A surface crowded with carboxylates poses a particular problem for a binder, which has to displace water from charged groups and offer them suitable partners in return. The site examined here, on a DUF2283 domain-containing protein from Methanomassiliicoccales, combined an acidic helix with strands and loops of mixed polar and nonpolar character. The binder was a nanobody, numbered sequentially along its chain. All structures and outcomes described here were computed from models of the interface, and none was measured.

The target sequence was: MDIVEGIVKKRLEALRSRGDGSSYEDDHMETECGTRGLIRITDRQGEVVGLEFIEPEDLWFDPDAVEEYAETLEDGISVTVIVPDEERLRAEATLREEVGREVKVLSYSEIGKLS

The starting nanobody was: QVQLVESGGGSVQAGGSLRLSCAASGTISKLYSVGWFRQAPGKEREGVAALITHSGTTYYADSVKGRFTVSLDNAKNTVYLQMNSLKPEDTALYYCAAMRFALAVGINPNYFKYWGQGTQVTVSA

Here is the predicted structure of the unmutated complex.
Amino acid sequence: MDIVEGIVKKRLEALRSRGDGSSYEDDHMETECGTRGLIRITDRQGEVVGLEFIEPEDLWFDPDAVEEYAETLEDGISVTVIVPDEERLRAEATLREEVGREVKVLSYSEIGKLS
Amino acid sequence: QVQLVESGGGSVQAGGSLRLSCAASGTISKLYSVGWFRQAPGKEREGVAALITHSGTTYYADSVKGRFTVSLDNAKNTVYLQMNSLKPEDTALYYCAAMRFALAVGINPNYFKYWGQGTQVTVSA
Repeated sequence: MDIVEGIVKKRLEALRSRGDGSSYEDDHMETECGTRGLIRITDRQGEVVGLEFIEPEDLWFDPDAVEEYAETLEDGISVTVIVPDEERLRAEATLREEVGREVKVLSYSEIGKLS
Repeated sequence: QVQLVESGGGSVQAGGSLRLSCAASGTISKLYSVGWFRQAPGKEREGVAALITHSGTTYYADSVKGRFTVSLDNAKNTVYLQMNSLKPEDTALYYCAAMRFALAVGINPNYFKYWGQGTQVTVSA
């Protein structure tokens, strides 16, 4: 099992424990730099309200990823970017500057955090 | 920026077949999803078929299941819609559309942000 796939599974368990009627779908994309994880959050009305990106090392820095975070926020959809522990502070500072203050950043060890 | 161009529309008798093509300005496999949509006069635009590029997973409207097939040819950088057993009810302006990022799966047009100009399909009785 890829590390990212393992993090996705644990994050899904945490999110589903909310019991708030939301549905959660996961996906993954294999890239030359590793596997990206995705969790799509849909409310009870069927609207996508959040995306969570589980990124392998350095991929959160890729220009296409940064643009994806920004465009998602522009659509009114919340964005959480989940990165390796070693990159947590750097990723938060960079994405806050490049994307905006609304982006939430967590590390792999923080995936139990729900708010 | 994604530019999409449809081709292959035309007129055909009921029971006939057509294949629509959608070409993209960039590498089509870098888009999350590509889909086909249609709009008949006086009706809202509706989803017909869509494909998730990285997995090959497909979605279809119930009205076209078993008759239409969406496919991706990476070598030609083209998405196709093969339409078989056409009915007069399939008459519409057909659009190719793309979802660059992974906002949703399925055929809901609200999540597709990049649209072609459309190609007319007319099916006569």

In the starting model, Tyr32 of CDR1 and His54 of CDR2 met the target strand carrying Asp27 and Met29, while CDR3 reached across the target's helix, from Asp64 to Asp75, and onto Arg40 and Val48. Each variant was compared with the baseline, the best design up to that point.

The predicted effect of L103D on binding was strongly detrimental. Leu103, in CDR3, had rested against the target's Thr72, and with aspartate there the complex could not be modelled with confidence. A carboxylate was probably ill suited to a position so near the target's own Asp75.

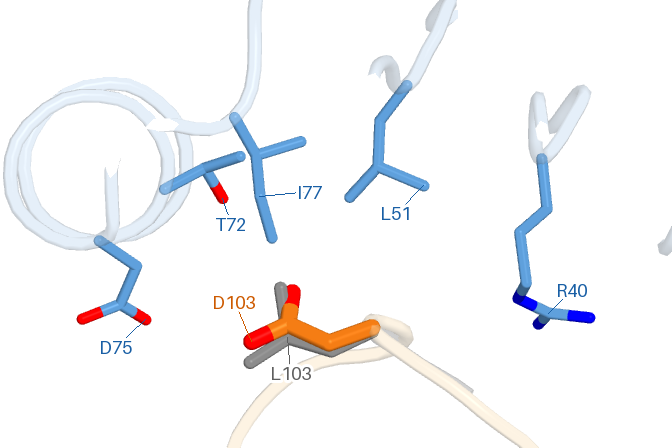
L103D beside target residues Thr72, Asp75 and Ile77, with the old side chain in gray, the new one in orange and the target's residues in blue. Each close-up shows one of several predicted models, with close polar atoms joined by dashes; the description keeps to bonds found in a majority of the models.

With Y32D/F101E, the target was expected to be held far more weakly. The binder's Tyr32 had hydrogen-bonded to Asp27 and Arg40 and touched Met29, while Phe101 of CDR3 had lain along Glu67, Glu68 and Glu71. No reliable pose emerged. Replacing aromatic rings with acids on an acidic surface plausibly caused repulsion, although the two changes could not be judged separately.

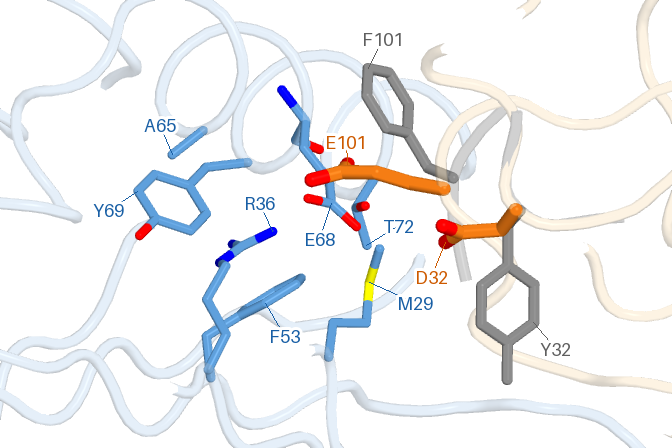
Y32D/F101E laid onto the earlier design's pose, with target residues including Met29, Glu68 and Thr72.

The Y111L variant was a better predicted binder than the baseline, and replaced it. Tyr111, in CDR3, had leaned on the target's Val48, whereas leucine made no persistent contact. The contacts did not explain the gain, though the bulky ring may have been awkward to accommodate.

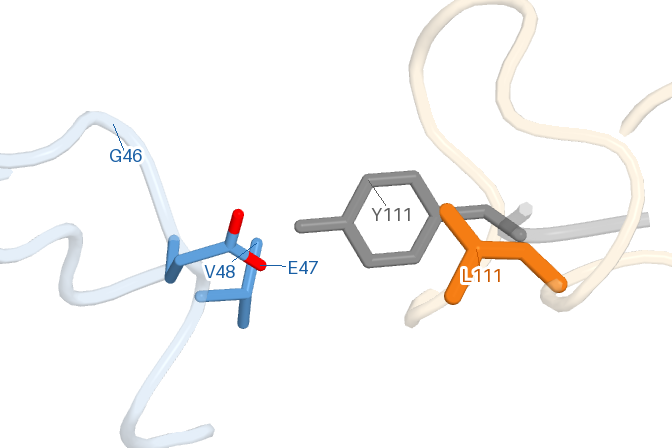
Y111L near target residues Gly46, Glu47 and Val48.

F101I/L103K produced tighter predicted binding and was carried forward. The pose shifted, with Ile101 lying against the target's Glu71, Thr72 and Asp75, and Lys103 forming a salt bridge to Asp75 while touching Ile77. Elsewhere, the binder's Lys30 paired with Asp64 as Arg100 left it and settled against Glu71, and Tyr32 lost Asp27 and Met29. Lysine seemed well matched to its surroundings, offering a hydrocarbon stem to Ile77 and a charged tip to Asp75, but neither change could be credited alone.

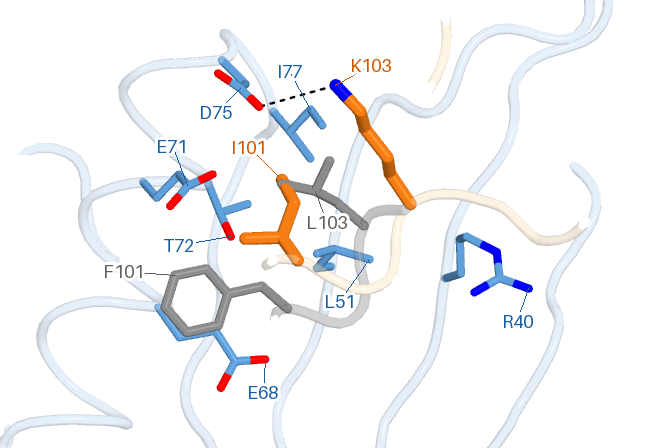
F101I/L103K with target residues Glu71, Thr72, Asp75 and Ile77.

The computed effect of Y114K was detrimental. In the baseline, Tyr114 of CDR3 lay against the target's Glu71 and hydrogen-bonded to it, whereas lysine found no stable partner. The binder's Tyr32 regained Asp27, but Arg100 and Ile101 each lost some packing on the helix. Positive charge alone was apparently no substitute for a well-placed ring and hydroxyl.

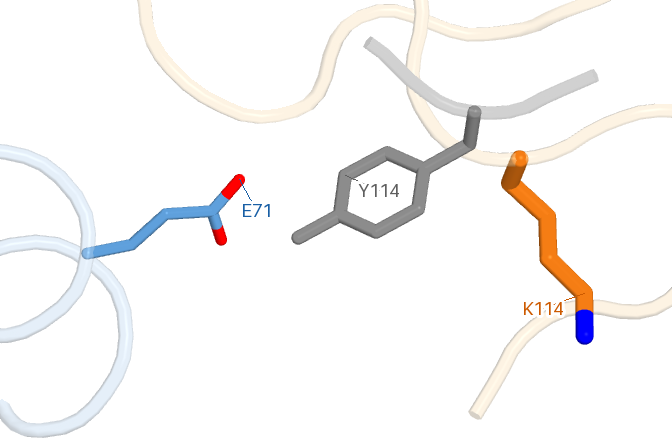
Y114K beside the target's Glu71.

On adopting L111R, the nanobody was predicted to hold the target more tightly, and this variant became the baseline. Where leucine had made no lasting contact, arginine hydrogen-bonded to the backbone of the target's Gly46. The binder's Tyr32 also recovered Asp27 and Met29, and Ala102 met Leu51, although Lys113 lost its salt bridge to Asp75. The benefit may have come as much from this wider resettling as from the new bond.

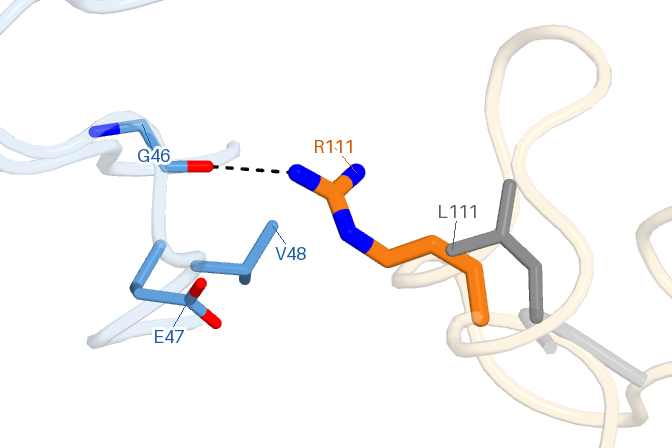
L111R near target residues Gly46, Glu47 and Val48.

The Y32W variant was modelled as a far worse binder than the baseline. The tyrosine's hydrogen bond to the target's Asp27 and its contact with Met29 gave way to a complex with no dependable pose. The larger indole probably could not reproduce the fit of the phenol.

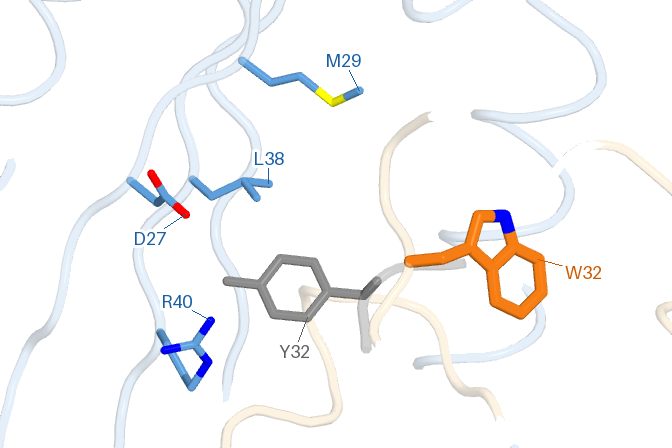
Y32W among target residues Asp27, Met29, Leu38 and Arg40.

Y32W/S55D likewise produced much weaker predicted binding. Ser55, in CDR2, had no steady partner on the target, and making it acidic did not restore a credible pose. Since the tryptophan had been equally disruptive alone, little could be inferred about the aspartate.

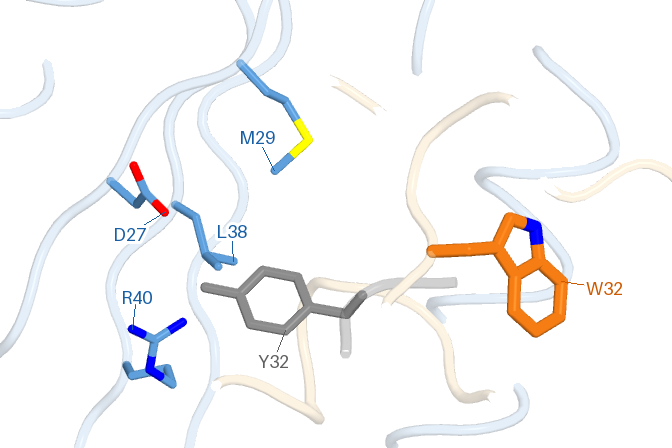
The Y32W change of Y32W/S55D, with target residues Asp27, Met29, Leu38 and Arg40.

The effect of H54N/K103R was predicted to be severely detrimental. The binder's His54 had hydrogen-bonded to Asp27 and to the backbone of the target's His28, but asparagine kept only the contact with Met29, which Tyr32 now lost. Arg103 retained the lysine's contacts with Val48, Ile77 and Asp75. This pointed toward position 54 as the likelier cause, without clearing the arginine.

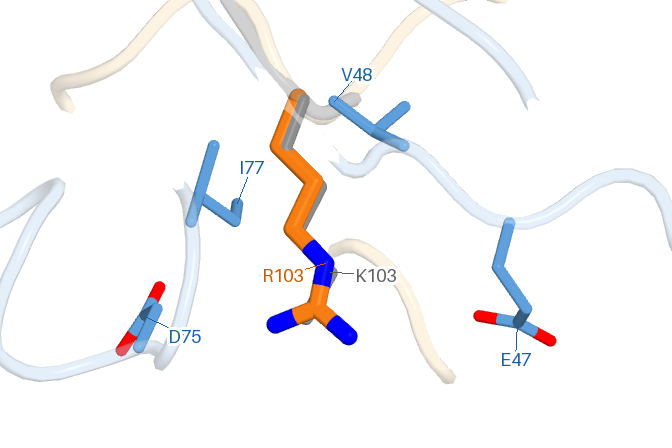
The K103R change of H54N/K103R, with target residues Val48, Asp75 and Ile77.

Had H54L been adopted, the target would have been held far more weakly, according to the model. Leucine still touched the target's Met29 but could not hydrogen-bond to Asp27 or the His28 backbone. With no other contacts altered, this suggested that the histidine's value lay in its polar ring.

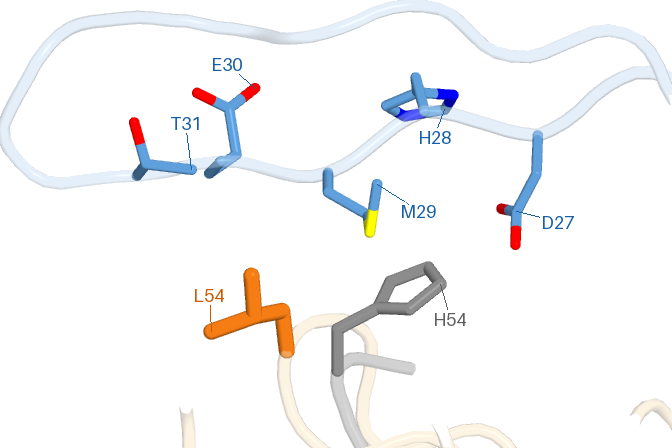
H54L beside target residues Asp27, His28 and Met29.

The A102L variant was a much poorer predicted binder than the baseline. Ala102, in CDR3, had nestled against the target's Leu38 and Leu51 while its backbone hydrogen-bonded to Arg40. With leucine, no convincing pose was found. Although the neighbourhood was hydrophobic, it seemed to leave room for little more than a methyl group.

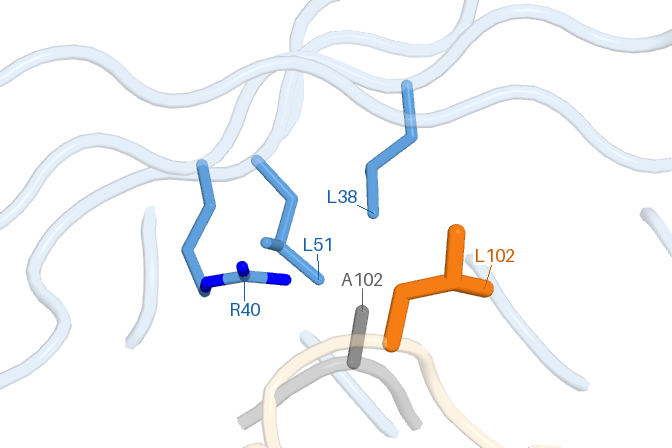
A102L among target residues Leu38, Arg40 and Leu51.

What R100H/K103M produced was far weaker modelled binding. Arg100, in CDR3, had formed salt bridges with the target's Glu67 and Glu71, whereas histidine only hydrogen-bonded to and touched Glu71. Met103 preserved the nonpolar contacts with Val48 and Ile77 but could not pair with Asp75, and the binder's Ile101 and Tyr114 also lost contacts with Glu71. Removing positive charge from the acidic helix was a plausible cause, though its division between the changes was unknown.

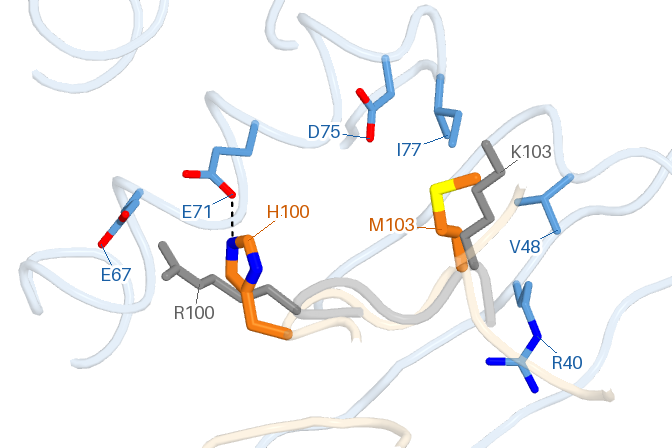
R100H/K103M with target residues Val48, Glu67, Glu71, Asp75 and Ile77.

The predicted effect of R111G was essentially neutral, and the baseline kept its arginine. Glycine gave up the hydrogen bond to the target's Gly46, and the binder's Lys103 moved off Val48. That bond therefore appeared dispensable, and the earlier gains at position 111 may have reflected the removal of bulky hydrophobic side chains.

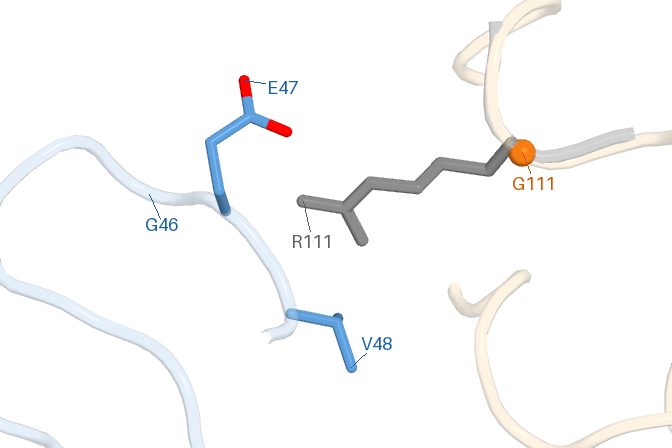
R111G near target residues Gly46, Glu47 and Val48.

With H54R in place, a much weaker hold on the target was expected. Arginine touched the target's Met29 but made none of the histidine's hydrogen bonds, and the binder's Lys103 lost Val48. A positive charge might have seemed attractive beside Asp27, yet no salt bridge formed, suggesting that the length and geometry of the imidazole side chain mattered more.

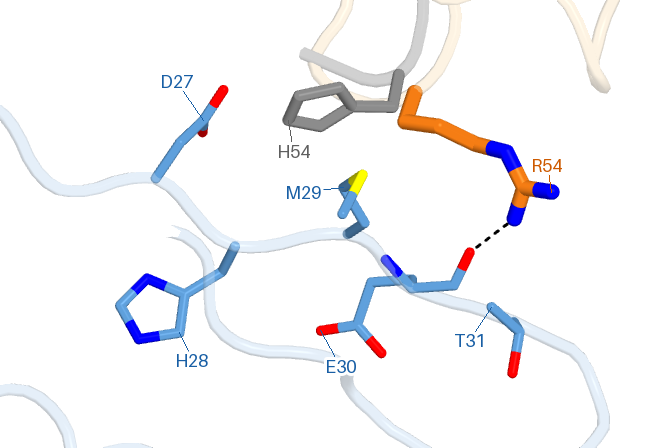
H54R beside target residues Asp27, His28 and Met29.

The I52G/R100K variant was computed to bind far worse than the baseline. Neither isoleucine nor glycine at position 52, in CDR2, steadily contacted the target. Lys100 kept the salt bridges to Glu67 and Glu71 but no longer packed against the latter, and the binder's Tyr32, Ala102 and Lys103 lost Met29, Leu51 and Val48, respectively, while making some new contact with Asp27 and Asp75. Glycine may have loosened the loops, or lysine may have lacked arginine's broad contact surface, and the pairing left this unresolved.

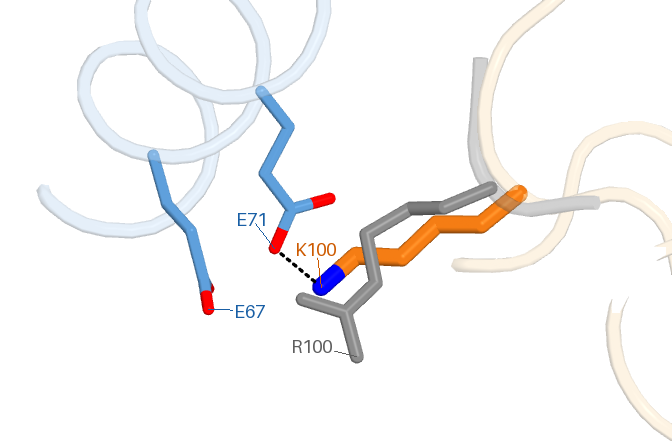
The R100K change of I52G/R100K, with target residues Glu67 and Glu71.

Y32F produced a large loss of predicted binding. Removing only the hydroxyl that had bonded to the target's Asp27 left no trustworthy pose, even though a ring remained available for Met29. Together with the tryptophan result, this implied that position 32 needed both the phenol's shape and its hydrogen bond.

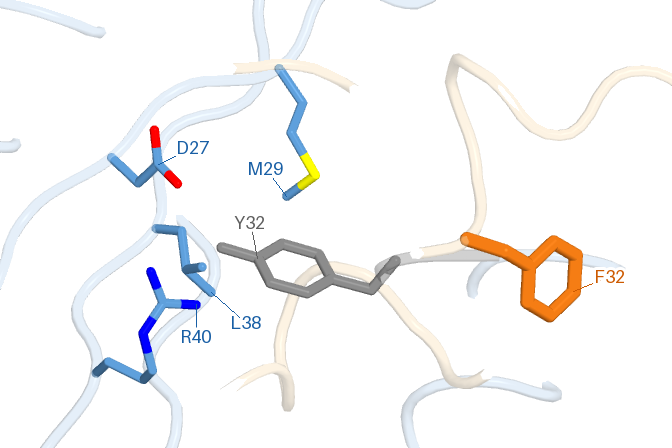
Y32F among target residues Asp27, Met29, Leu38 and Arg40.

The modelled effect of V105E was detrimental. Val105, in CDR3, had lain against the target's Arg40, and glutamate formed a salt bridge with it instead. The binder's Lys113 regained Asp75, but Ala102 lost Leu51, Lys103 lost Val48 and Arg111 lost Gly46. The new ion pair apparently did not repay the disturbance to the rest of the loop.

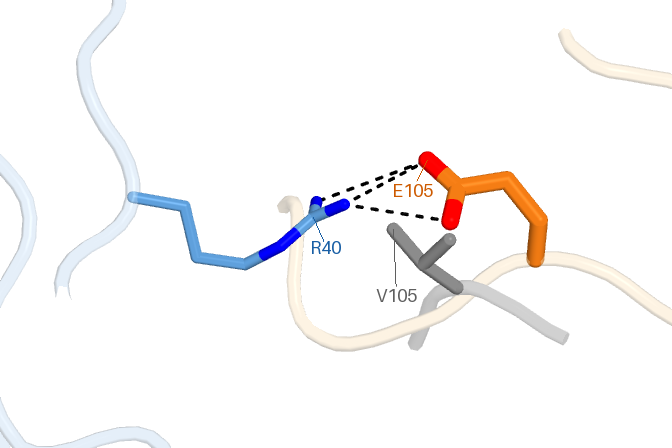
V105E beside the target's Arg40.

The best design overall carried F101I/L103K/Y111R. It was predicted to bind far better than the starting nanobody, although its modelled interface was only moderately confident.

Its sequence was: QVQLVESGGGSVQAGGSLRLSCAASGTISKLYSVGWFRQAPGKEREGVAALITHSGTTYYADSVKGRFTVSLDNAKNTVYLQMNSLKPEDTALYYCAAMRIAKAVGINPNRFKYWGQGTQVTVSA

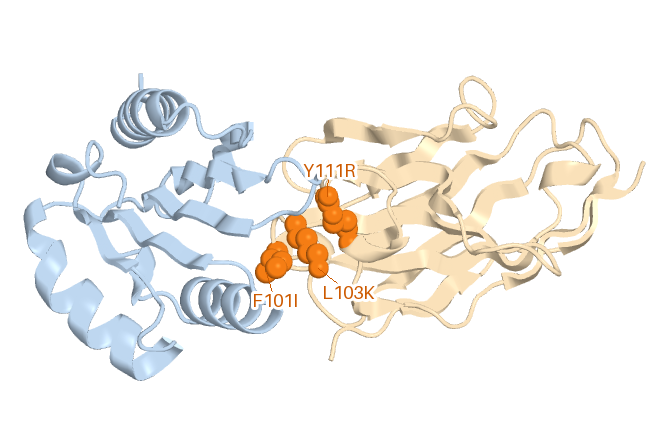
The whole final complex, with the target in pale blue, the binder in pale orange and the side chains that differ from the start as orange spheres.

Taken together, the predictions favored a binder with precisely placed hydrogen bonds at the target's Asp27 strand, supplied by Tyr32 and His54, neither of which tolerated any replacement tried. They favored a small residue, Ala102, against the target's Leu38 and Leu51, and valine over glutamate at position 105 beside Arg40. Along the acidic helix, the preferred arrangement paired the binder's Lys30 with Asp64, Arg100 with Glu67 and Glu71, Lys103 with Asp75, and Lys113 and Tyr114 with Glu71, while Ile101 supplied nonpolar packing. Of these, only Tyr114 was tested against a replacement on its own. Position 111 was more permissive, with arginine or glycine preferred to leucine or tyrosine. The models argued against placing acids opposite the helix, adding bulk at positions 32 or 102, and trading a well-fitted contact for a charge merely because an opposite charge lay nearby.